# Changing a nanobody against a bacterial SCP2 domain

The target is a bacterial protein containing an SCP2 sterol-binding domain. The site spans a helical surface, neighbouring strands and their connecting loops.

Target sequence: MRRSTTPMATQYHCTIADETIAVQLGKHEKPSITISMNESDYLDMINGKLNGQMAFMTGKLKIAGDMGLALKLQSLFKSRVGGTPATTVQQVIDGMAENFNKDASKGLNAIYQFDLA

Starting nanobody, 124 residues: QVQLQESGGGLVQAGDSLRLSCAASGRTFSILLVGWFRQAPGKEREFVAGIMAIDGATHYADFVKGRFTISRDNVKNTVYLQMNSLKPEDTAVYYCAALVYRRDGLTGADYEYWGQGTQVTVSS

Backbone model:
């Protein structure tokens, strides 16, 4: 039964280890880093309409945990700019394994939590 | 702790330029970025420009439209806002602010240290 037309908050996490990635819906109990954004701002950022540093400077992107992991994040995935824009968070999630840069992930053992509102 | 002191404000005519300075002292190594904000009477404080400490990357609010330039001098621990082609709409108190690393909270938009502000008044 549908309850509301208001978008539900999306939580998912990426476990990166041994140059592989596993993506799961929900909240991890002990993430290495949590990235919090409004869902629309997140999609704008993924699609290249919002610069990540500008999002951070203006409070659209908030970080808890290991700040060094935030810097690493931008090298871990191929850019979607020039391709088909994502219009849902699920589309981003579904493409993460394909877009994952395993070479950039060498030595990384981390859990990235995304809390999208 | 970090202390910030703005200088360089004043009364100017439309079309003039001003350079604002933000001198930082104290534990400046903890600063992740310095931002300039402004607040006109009756309006909410708004972001103007920011500069990242680690790589010097700069970002500007859309209303700047190439008229302002943020820069830094790491030897003097000073951040500058060069304001060209000033308009009466730029009249405001200008603040610099520092965002520092937070070990136990959400980091972003929570600028912990602020200067006292410097008044910029642009008459037509």
């Amino acid at each position: 039964m549908r309850r509301s037309t208001t978008p539900m908050a999306t939580q998912y996490h990426c476990t990166i280890a041994d140059e592989t990635i596993a993506v799961q819906l929900g909240k991890h109990e002990k993430p290495s880093i949590t990235i919090s954004m409004n869902e629309s701002d997140y999609l704008d950022m993924i699609n290249g309409k919002l610069n990540g540093q500008m999002a951070f400077m203006t409070g659209k992107l908030k970080i808890a945990g290991d700040m060094g992991l935030a810097l690493k994040l931008q090298s871990l995935f191929k850019s979607r700019v020039g391709g088909t824009p994502a219009t849902t968070v699920q589309q981003v999630i579904d493409g993460m394994a394909e877009n994952f840069n395993k070479d950039a992930s060498k030595g990384l053992n981390a859990i990235y939590q995304f809390d999208l509102a | 702790q970090v202390q910030l002191q703005e200088s360089g404000g004043g009364l100017v005519q439309a079309g003039d330029s001003l350079r604002l300075s933000c001198a930082a002292s104290g534990r400046t190594f903890s600063i992740l970025l310095v931002g300039w904000f402004r607040q006109a009477p009756g309006k909410e404080r708004e972001f103007v420009a920011g500069i990242m400490a680690i790589d010097g990357a700069t970002h500007y609010a859309d209303f700047v439209k190439g008229r302002f330039t943020i820069s830094r001098d790491n030897v003097k621990n000073t951040v500058y806002l060069q304001m060209n082609s000033l308009k009466p709409e730029d009249t405001a108190v200008y603040y610099c602010a520092a965002l520092v690393y937070r070990r136990d909270g959400l980091t972003g938009a929570d600028y912990e240290y602020w200067g006292q502000g410097t008044q910029v008044t642009v008459s037509s």

Numbering runs sequentially along each chain, not by an antibody scheme. All structures and binding outcomes here are predicted rather than measured.

The target's Met54, Phe56 and Met57 form a hydrophobic helical patch beside Gln53, while Lys62 to Ala64 offer a strand edge leading to Gly65 and Met67. Each step changes the binder and is compared with the parent sequence, the best design so far.

## Gly108 to Glu and Ala109 to Gly

What happens to binding with these two CDR3 changes?

Predicted binding falls sharply, and the parent sequence stays. Gly108 originally brushes target Phe56, Gly59, Leu61 and Lys62, while Ala109 rests on target Gly59. The variant cannot be placed reliably; glutamate may need more room than exists here.

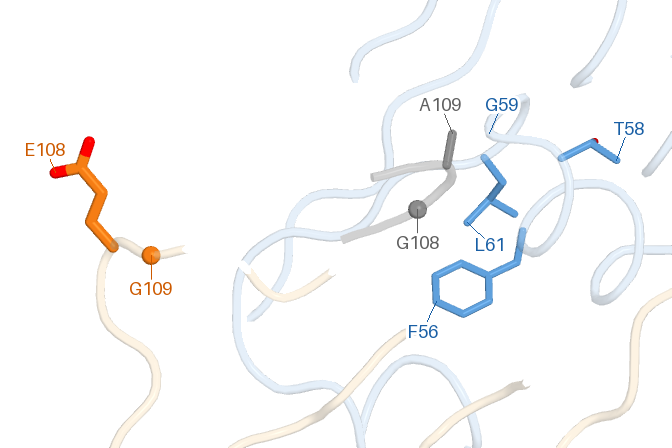
Gly108 to Glu and Ala109 to Gly overlaid on the parent pose, with old side chains gray, new ones orange, and target Phe56, Thr58, Gly59 and Leu61 blue. In every panel, a dashed line is a polar contact in that particular model; the text follows the consensus of the predictions, so the two can differ.

## Asp55 to Glu and Leu99 to Val

In the model, does this pair tighten or loosen the complex?

It loosens the modelled complex greatly and is dropped. In the parent, CDR2's Asp55 only grazes target Gln53, and CDR3's Leu99 grazes target Phe56. Such light contacts do not explain why the variant has no dependable placement.

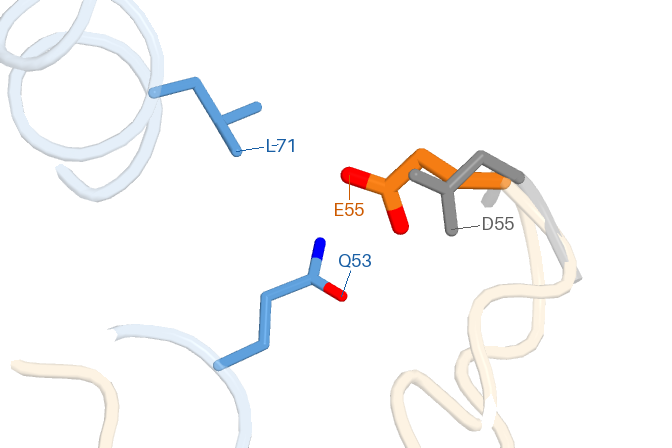
Asp55 to Glu overlaid on the parent pose, near target Gln53 and Leu71.

## Ala109 to Gly and Glu112 to Asp

Are these CDR3 changes positive, negative or null for affinity?

Strongly positive, the prediction says, and this becomes the parent sequence. Where alanine rested on target Gly59, Gly109 forms a backbone-to-backbone hydrogen bond with target Phe56. Elsewhere, binder Asp55 gains a hydrogen bond to target Gln53, Tyr101 gains one to the target's Gly65 backbone, and Leu106 reaches target Ser36.

Glycine's flexibility may let the loop settle closer. Position 112 makes no lasting contact either way, but neither change is tested alone.

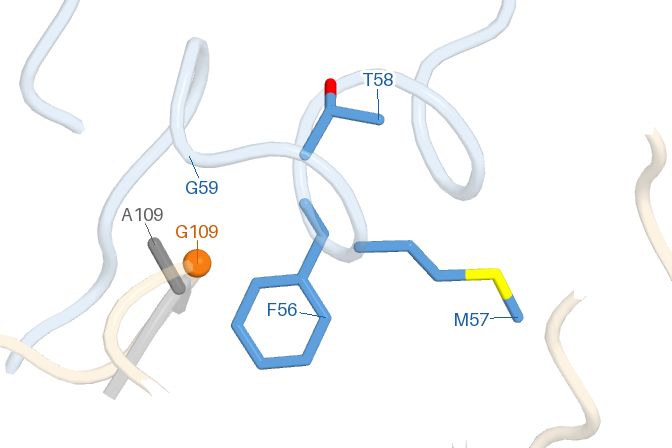
Ala109 to Gly beside target Phe56, Met57, Thr58 and Gly59.

## Leu106 to Gly

What happens to binding if this CDR3 leucine becomes glycine?

Predicted binding decreases, so leucine stays. It lies against target Ser36, Lys62 and Ala64, whereas glycine only skims Ile63 and Ala64. Binder Asp104 gains a backbone bond to target Gly65, but Tyr101 loses its own, and Thr107 loses its hold on target Phe56 and Ile63. Leucine probably braces the loop against the strands.

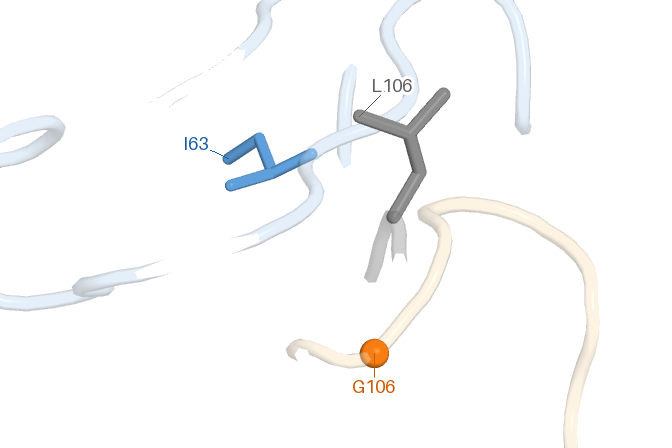
Leu106 to Gly near target Ile63, with the parent overlaid on the new pose.

## Ile51 to Leu and Tyr111 to Arg

Does the modelled complex tighten or loosen with these changes?

It loosens greatly in the model, and both are discarded. CDR2's Ile51 hardly meets target Met57, but CDR3's Tyr111 presses against that residue and hydrogen-bonds to its backbone. No trustworthy arrangement emerges afterwards, perhaps because charged arginine replaces an aromatic ring poorly beside methionine.

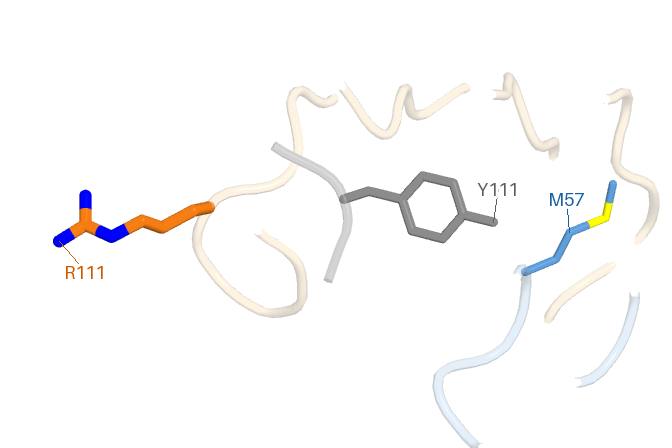
Tyr111 to Arg overlaid on the parent pose, beside target Met57.

## Thr107 to Pro and Gly108 to Glu

How does this CDR3 pair rate for affinity?

Strongly negative, by prediction; the parent stands. Thr107 contacts target Phe56 and pairs with the Ile63 backbone, while proline, which lacks an amide hydrogen, keeps neither contact. Glu108 also loses glycine's backbone hydrogen bond to target Lys62, suggesting a disrupted fit along the strand.

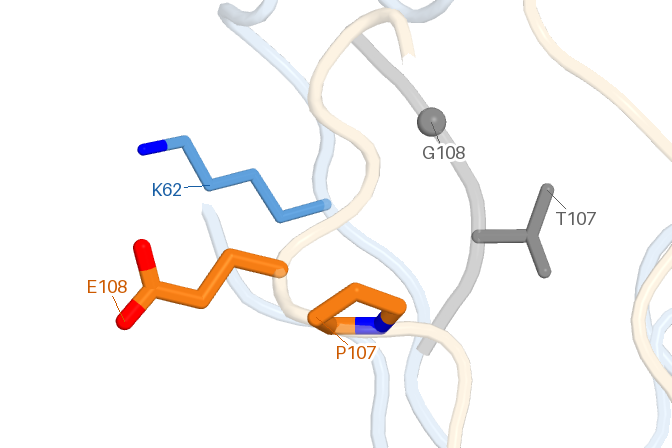
Thr107 to Pro and Gly108 to Glu near target Lys62, with the parent overlaid on the new pose.

## Gly108 to Glu and Asp110 to Glu

What do these two CDR3 glutamates do to binding?

Expected binding drops steeply, and neither is kept. Glu110 preserves aspartate's salt bridge to target Lys62, but position 108 loses its backbone bond to that lysine. Binder Tyr101 also loses its bond to target Gly65 and its packing against Met67. Extra negative charge near the lysine apparently cannot compensate.

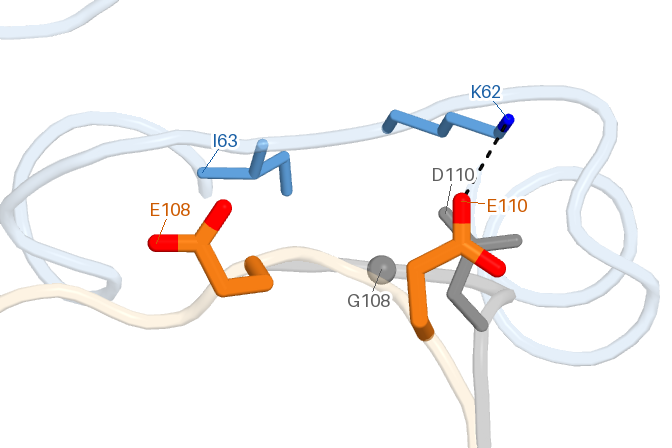
Gly108 to Glu and Asp110 to Glu near target Lys62 and Ile63, with the parent overlaid on the new pose.

## Leu33 to Ile and His59 to Leu

Do these CDR1 and CDR2 changes tighten or loosen the complex?

They loosen the computed complex considerably and are set aside. Ile33 still meets target Phe56 and Met57. Leu59 keeps histidine's packing against target Gln53, Met54 and Met57, but cannot reproduce its hydrogen bond to Gln53. Binder Asp55 loses its bond there too, so an unsatisfied glutamine may contribute.

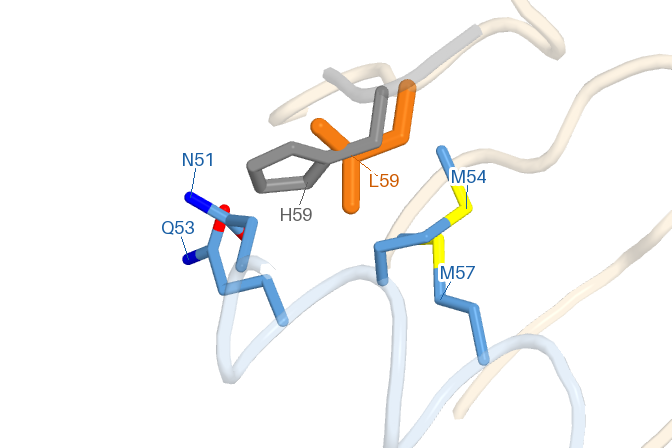
His59 to Leu among target Asn51, Gln53, Met54 and Met57.

## Leu106 to Ile and Gly108 to Leu

Is this pair positive, negative or null for affinity?

Very negative in the model, so the parent remains. Ile106 merely brushes target Ala64 and Gly65, giving up leucine's packing across the strands. Position 108 trades its backbone bond with target Lys62 for one with Ile63. Altered branching and added bulk may shift CDR3.

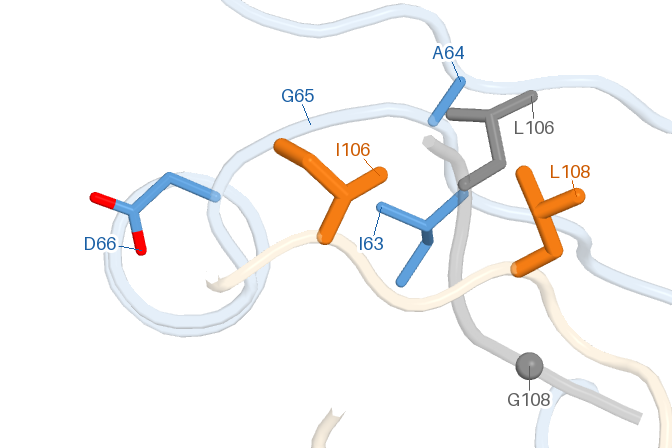
Leu106 to Ile and Gly108 to Leu along target Ile63 to Asp66, with the parent overlaid on the new pose.

## Thr107 to Ser and Tyr111 to Asn

What happens to binding with these smaller CDR3 residues?

Predicted binding decreases sharply, and the pair is dropped. The variant has no reliable pose to inspect. Removing threonine's methyl group and tyrosine's ring plausibly reduces packing against target Phe56 and Met57, respectively.

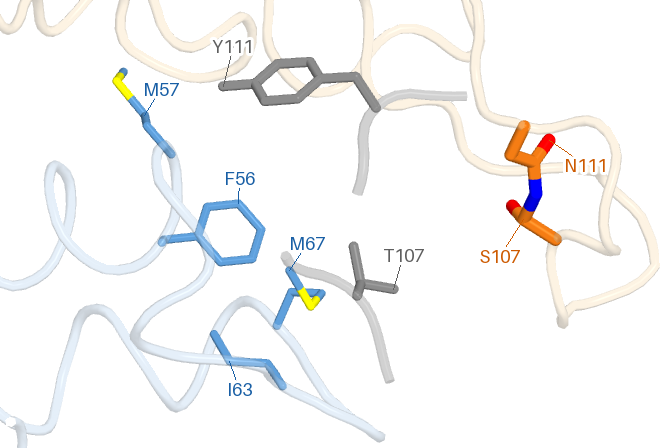
Thr107 to Ser and Tyr111 to Asn overlaid on the parent pose, near target Phe56, Met57, Ile63 and Met67.

## Tyr101 to Leu and Gly108 to Phe

Is the complex tighter or looser after these CDR3 changes?

Much looser, as modelled; neither carries forward. No convincing placement is found. Leucine lacks tyrosine's hydroxyl for bonding to target Gly65, and phenylalanine may crowd the spot where glycine approaches target Lys62.

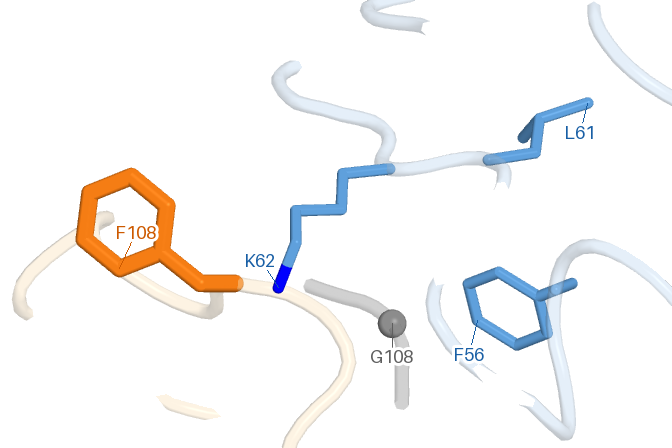
Gly108 to Phe overlaid on the parent pose, near target Phe56, Leu61 and Lys62.

## Tyr101 to His and Leu106 to Asp

How do these changes rate for affinity?

Negative, according to the prediction, leaving the parent in place. His101 keeps neither tyrosine's bond to target Gly65 nor its packing against Met67. Asp106 only skims the target, and its short, charged side chain seems a poor substitute for leucine against the strands.

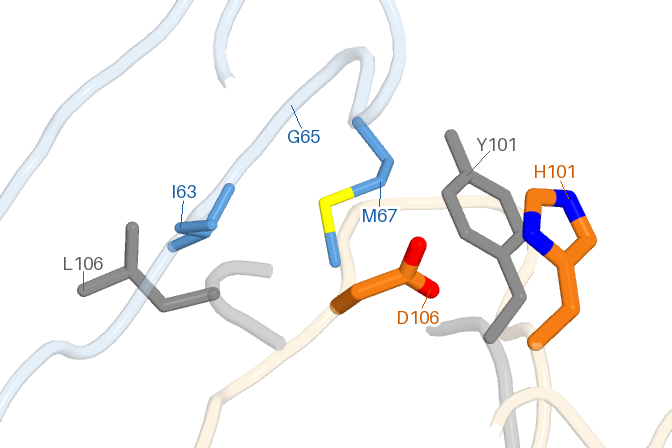
Tyr101 to His and Leu106 to Asp near target Ile63, Gly65 and Met67, with the parent overlaid on the new pose.

## Leu33 to Thr

What happens to binding if this CDR1 leucine becomes threonine?

Predicted binding increases, and Thr33 joins the parent sequence. Leucine contacts target Phe56 and Met57; threonine keeps only Met57. Meanwhile binder Tyr101 gains packing against target Phe56 and Ile63, and binder Ile54 reaches target Met67. The smaller residue may give its neighbours room to settle.

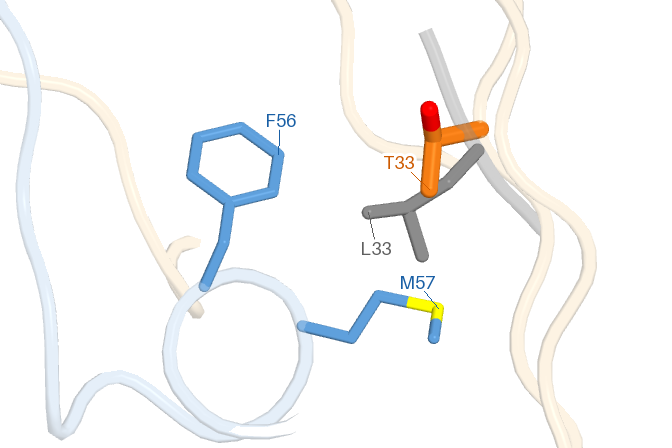
Leu33 to Thr beside target Phe56 and Met57.

## Thr107 to Val and Gly108 to Glu

Does this CDR3 pair tighten or loosen the complex?

It loosens the predicted complex greatly and is discarded. The parent residues bond through their backbones to target Ile63 and Lys62, but the variant's placement is uncertain. Valine resembles threonine in shape, making glutamate the likelier cause, though this step cannot separate them.

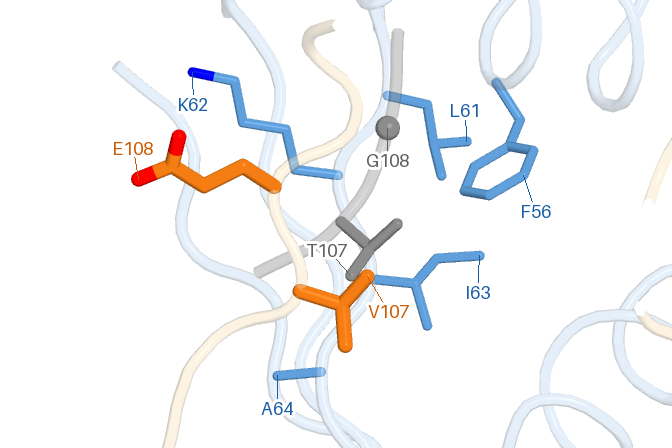
Thr107 to Val and Gly108 to Glu near target Phe56 and Leu61 to Ala64.

## Ala57 to Leu and Thr107 to Ser

Are these changes positive, negative or null for affinity?

Strongly negative, as computed; the parent stays. In CDR2, Leu57 brushes target Gln53, as alanine does, and also Met57. Ser107 retains threonine's contacts with target Phe56 and Ile63. Binder Thr33 loses target Met57, while binder Asp55 gains target Leu71. These small shifts do not explain so large a decline.

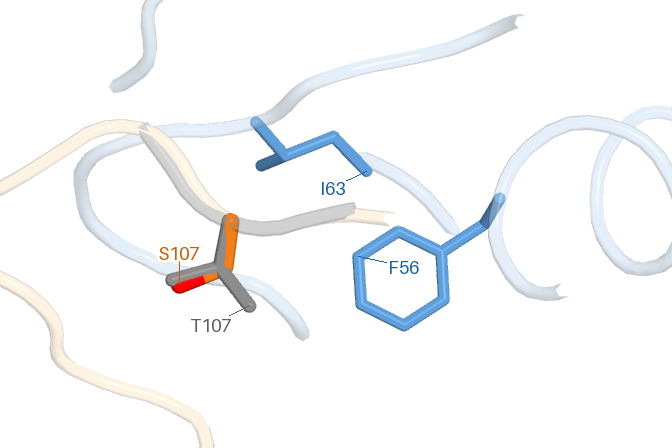
Thr107 to Ser beside target Phe56 and Ile63.

## Gly108 to Trp

What does tryptophan at this CDR3 position do to binding?

Predicted binding falls steeply, so glycine stays. Its backbone bonds to target Lys62, whereas the variant finds no credible pose. This single change suggests that the position needs glycine's small size or backbone freedom, consistent with the pairs containing glutamate, leucine or phenylalanine here.

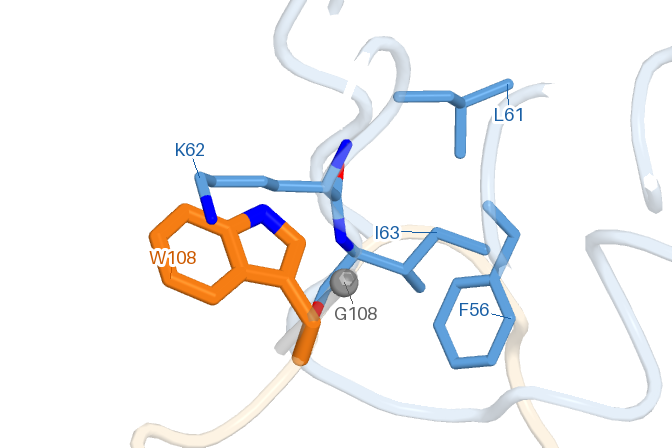
Gly108 to Trp overlaid on the parent pose, near target Phe56, Leu61, Lys62 and Ile63.

## His59 to Gln and Tyr101 to Phe

In the model, do these changes tighten or loosen the complex?

They loosen the modelled complex and are not kept. Gln59 preserves histidine's contacts and adds a hydrogen bond to target Asn51. Phe101 still meets target Ile63, Gly65 and Met67, but loses the Gly65 hydrogen bond and Phe56 packing. The missing hydroxyl may matter, although binder Met52 and Asp55 also lose contacts with target Gln53.

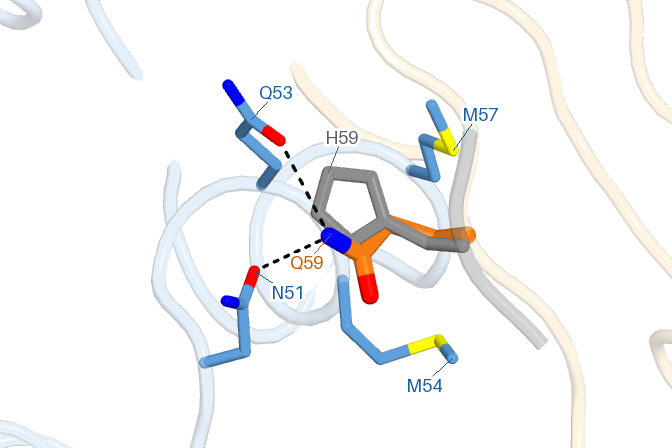
His59 to Gln among target Asn51, Gln53, Met54 and Met57.

## Leu33 to Thr, Ala109 to Gly and Glu112 to Asp together

The best design carries these three changes. Its predicted binding is far better than the start's, and its interface is modelled with confidence.

Final sequence: QVQLQESGGGLVQAGDSLRLSCAASGRTFSILTVGWFRQAPGKEREFVAGIMAIDGATHYADFVKGRFTISRDNVKNTVYLQMNSLKPEDTAVYYCAALVYRRDGLTGGDYDYWGQGTQVTVSS

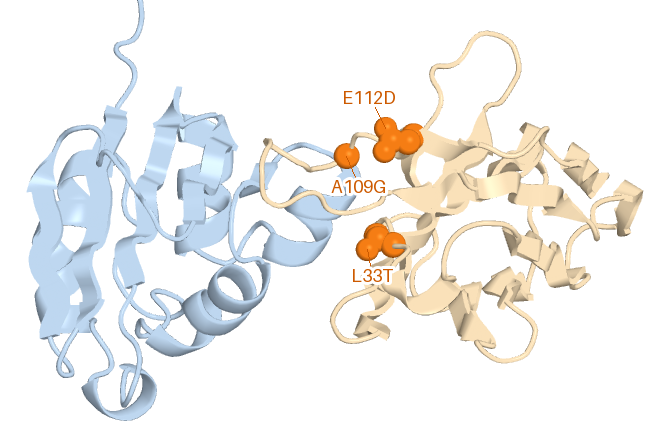
The final complex, with the target pale blue, the binder pale orange and side chains that differ from the start as orange spheres.

What does this target want from a binder?

The predictions favor hydrophobic cover for target Met54, Phe56 and Met57, supplied by binder Phe47, Met52, Leu99 and Tyr111, with a small residue such as threonine at 33. Binder Asp55 and His59 provide polar partners for target Gln53.

In CDR3, they favor Tyr101 for its ring and hydroxyl, Leu106 for strand packing, Thr107 for backbone pairing, and an acid at 110 facing target Lys62. Glycines at 108 and 109 appear to let the backbone approach and hydrogen-bond.

They disfavor bulk at 108 and removing the side chain at 106. Less certainly, because the evidence comes from paired changes, they also disfavor proline at 107, a nonpolar residue at binder position 59, and replacing Tyr101 or Tyr111.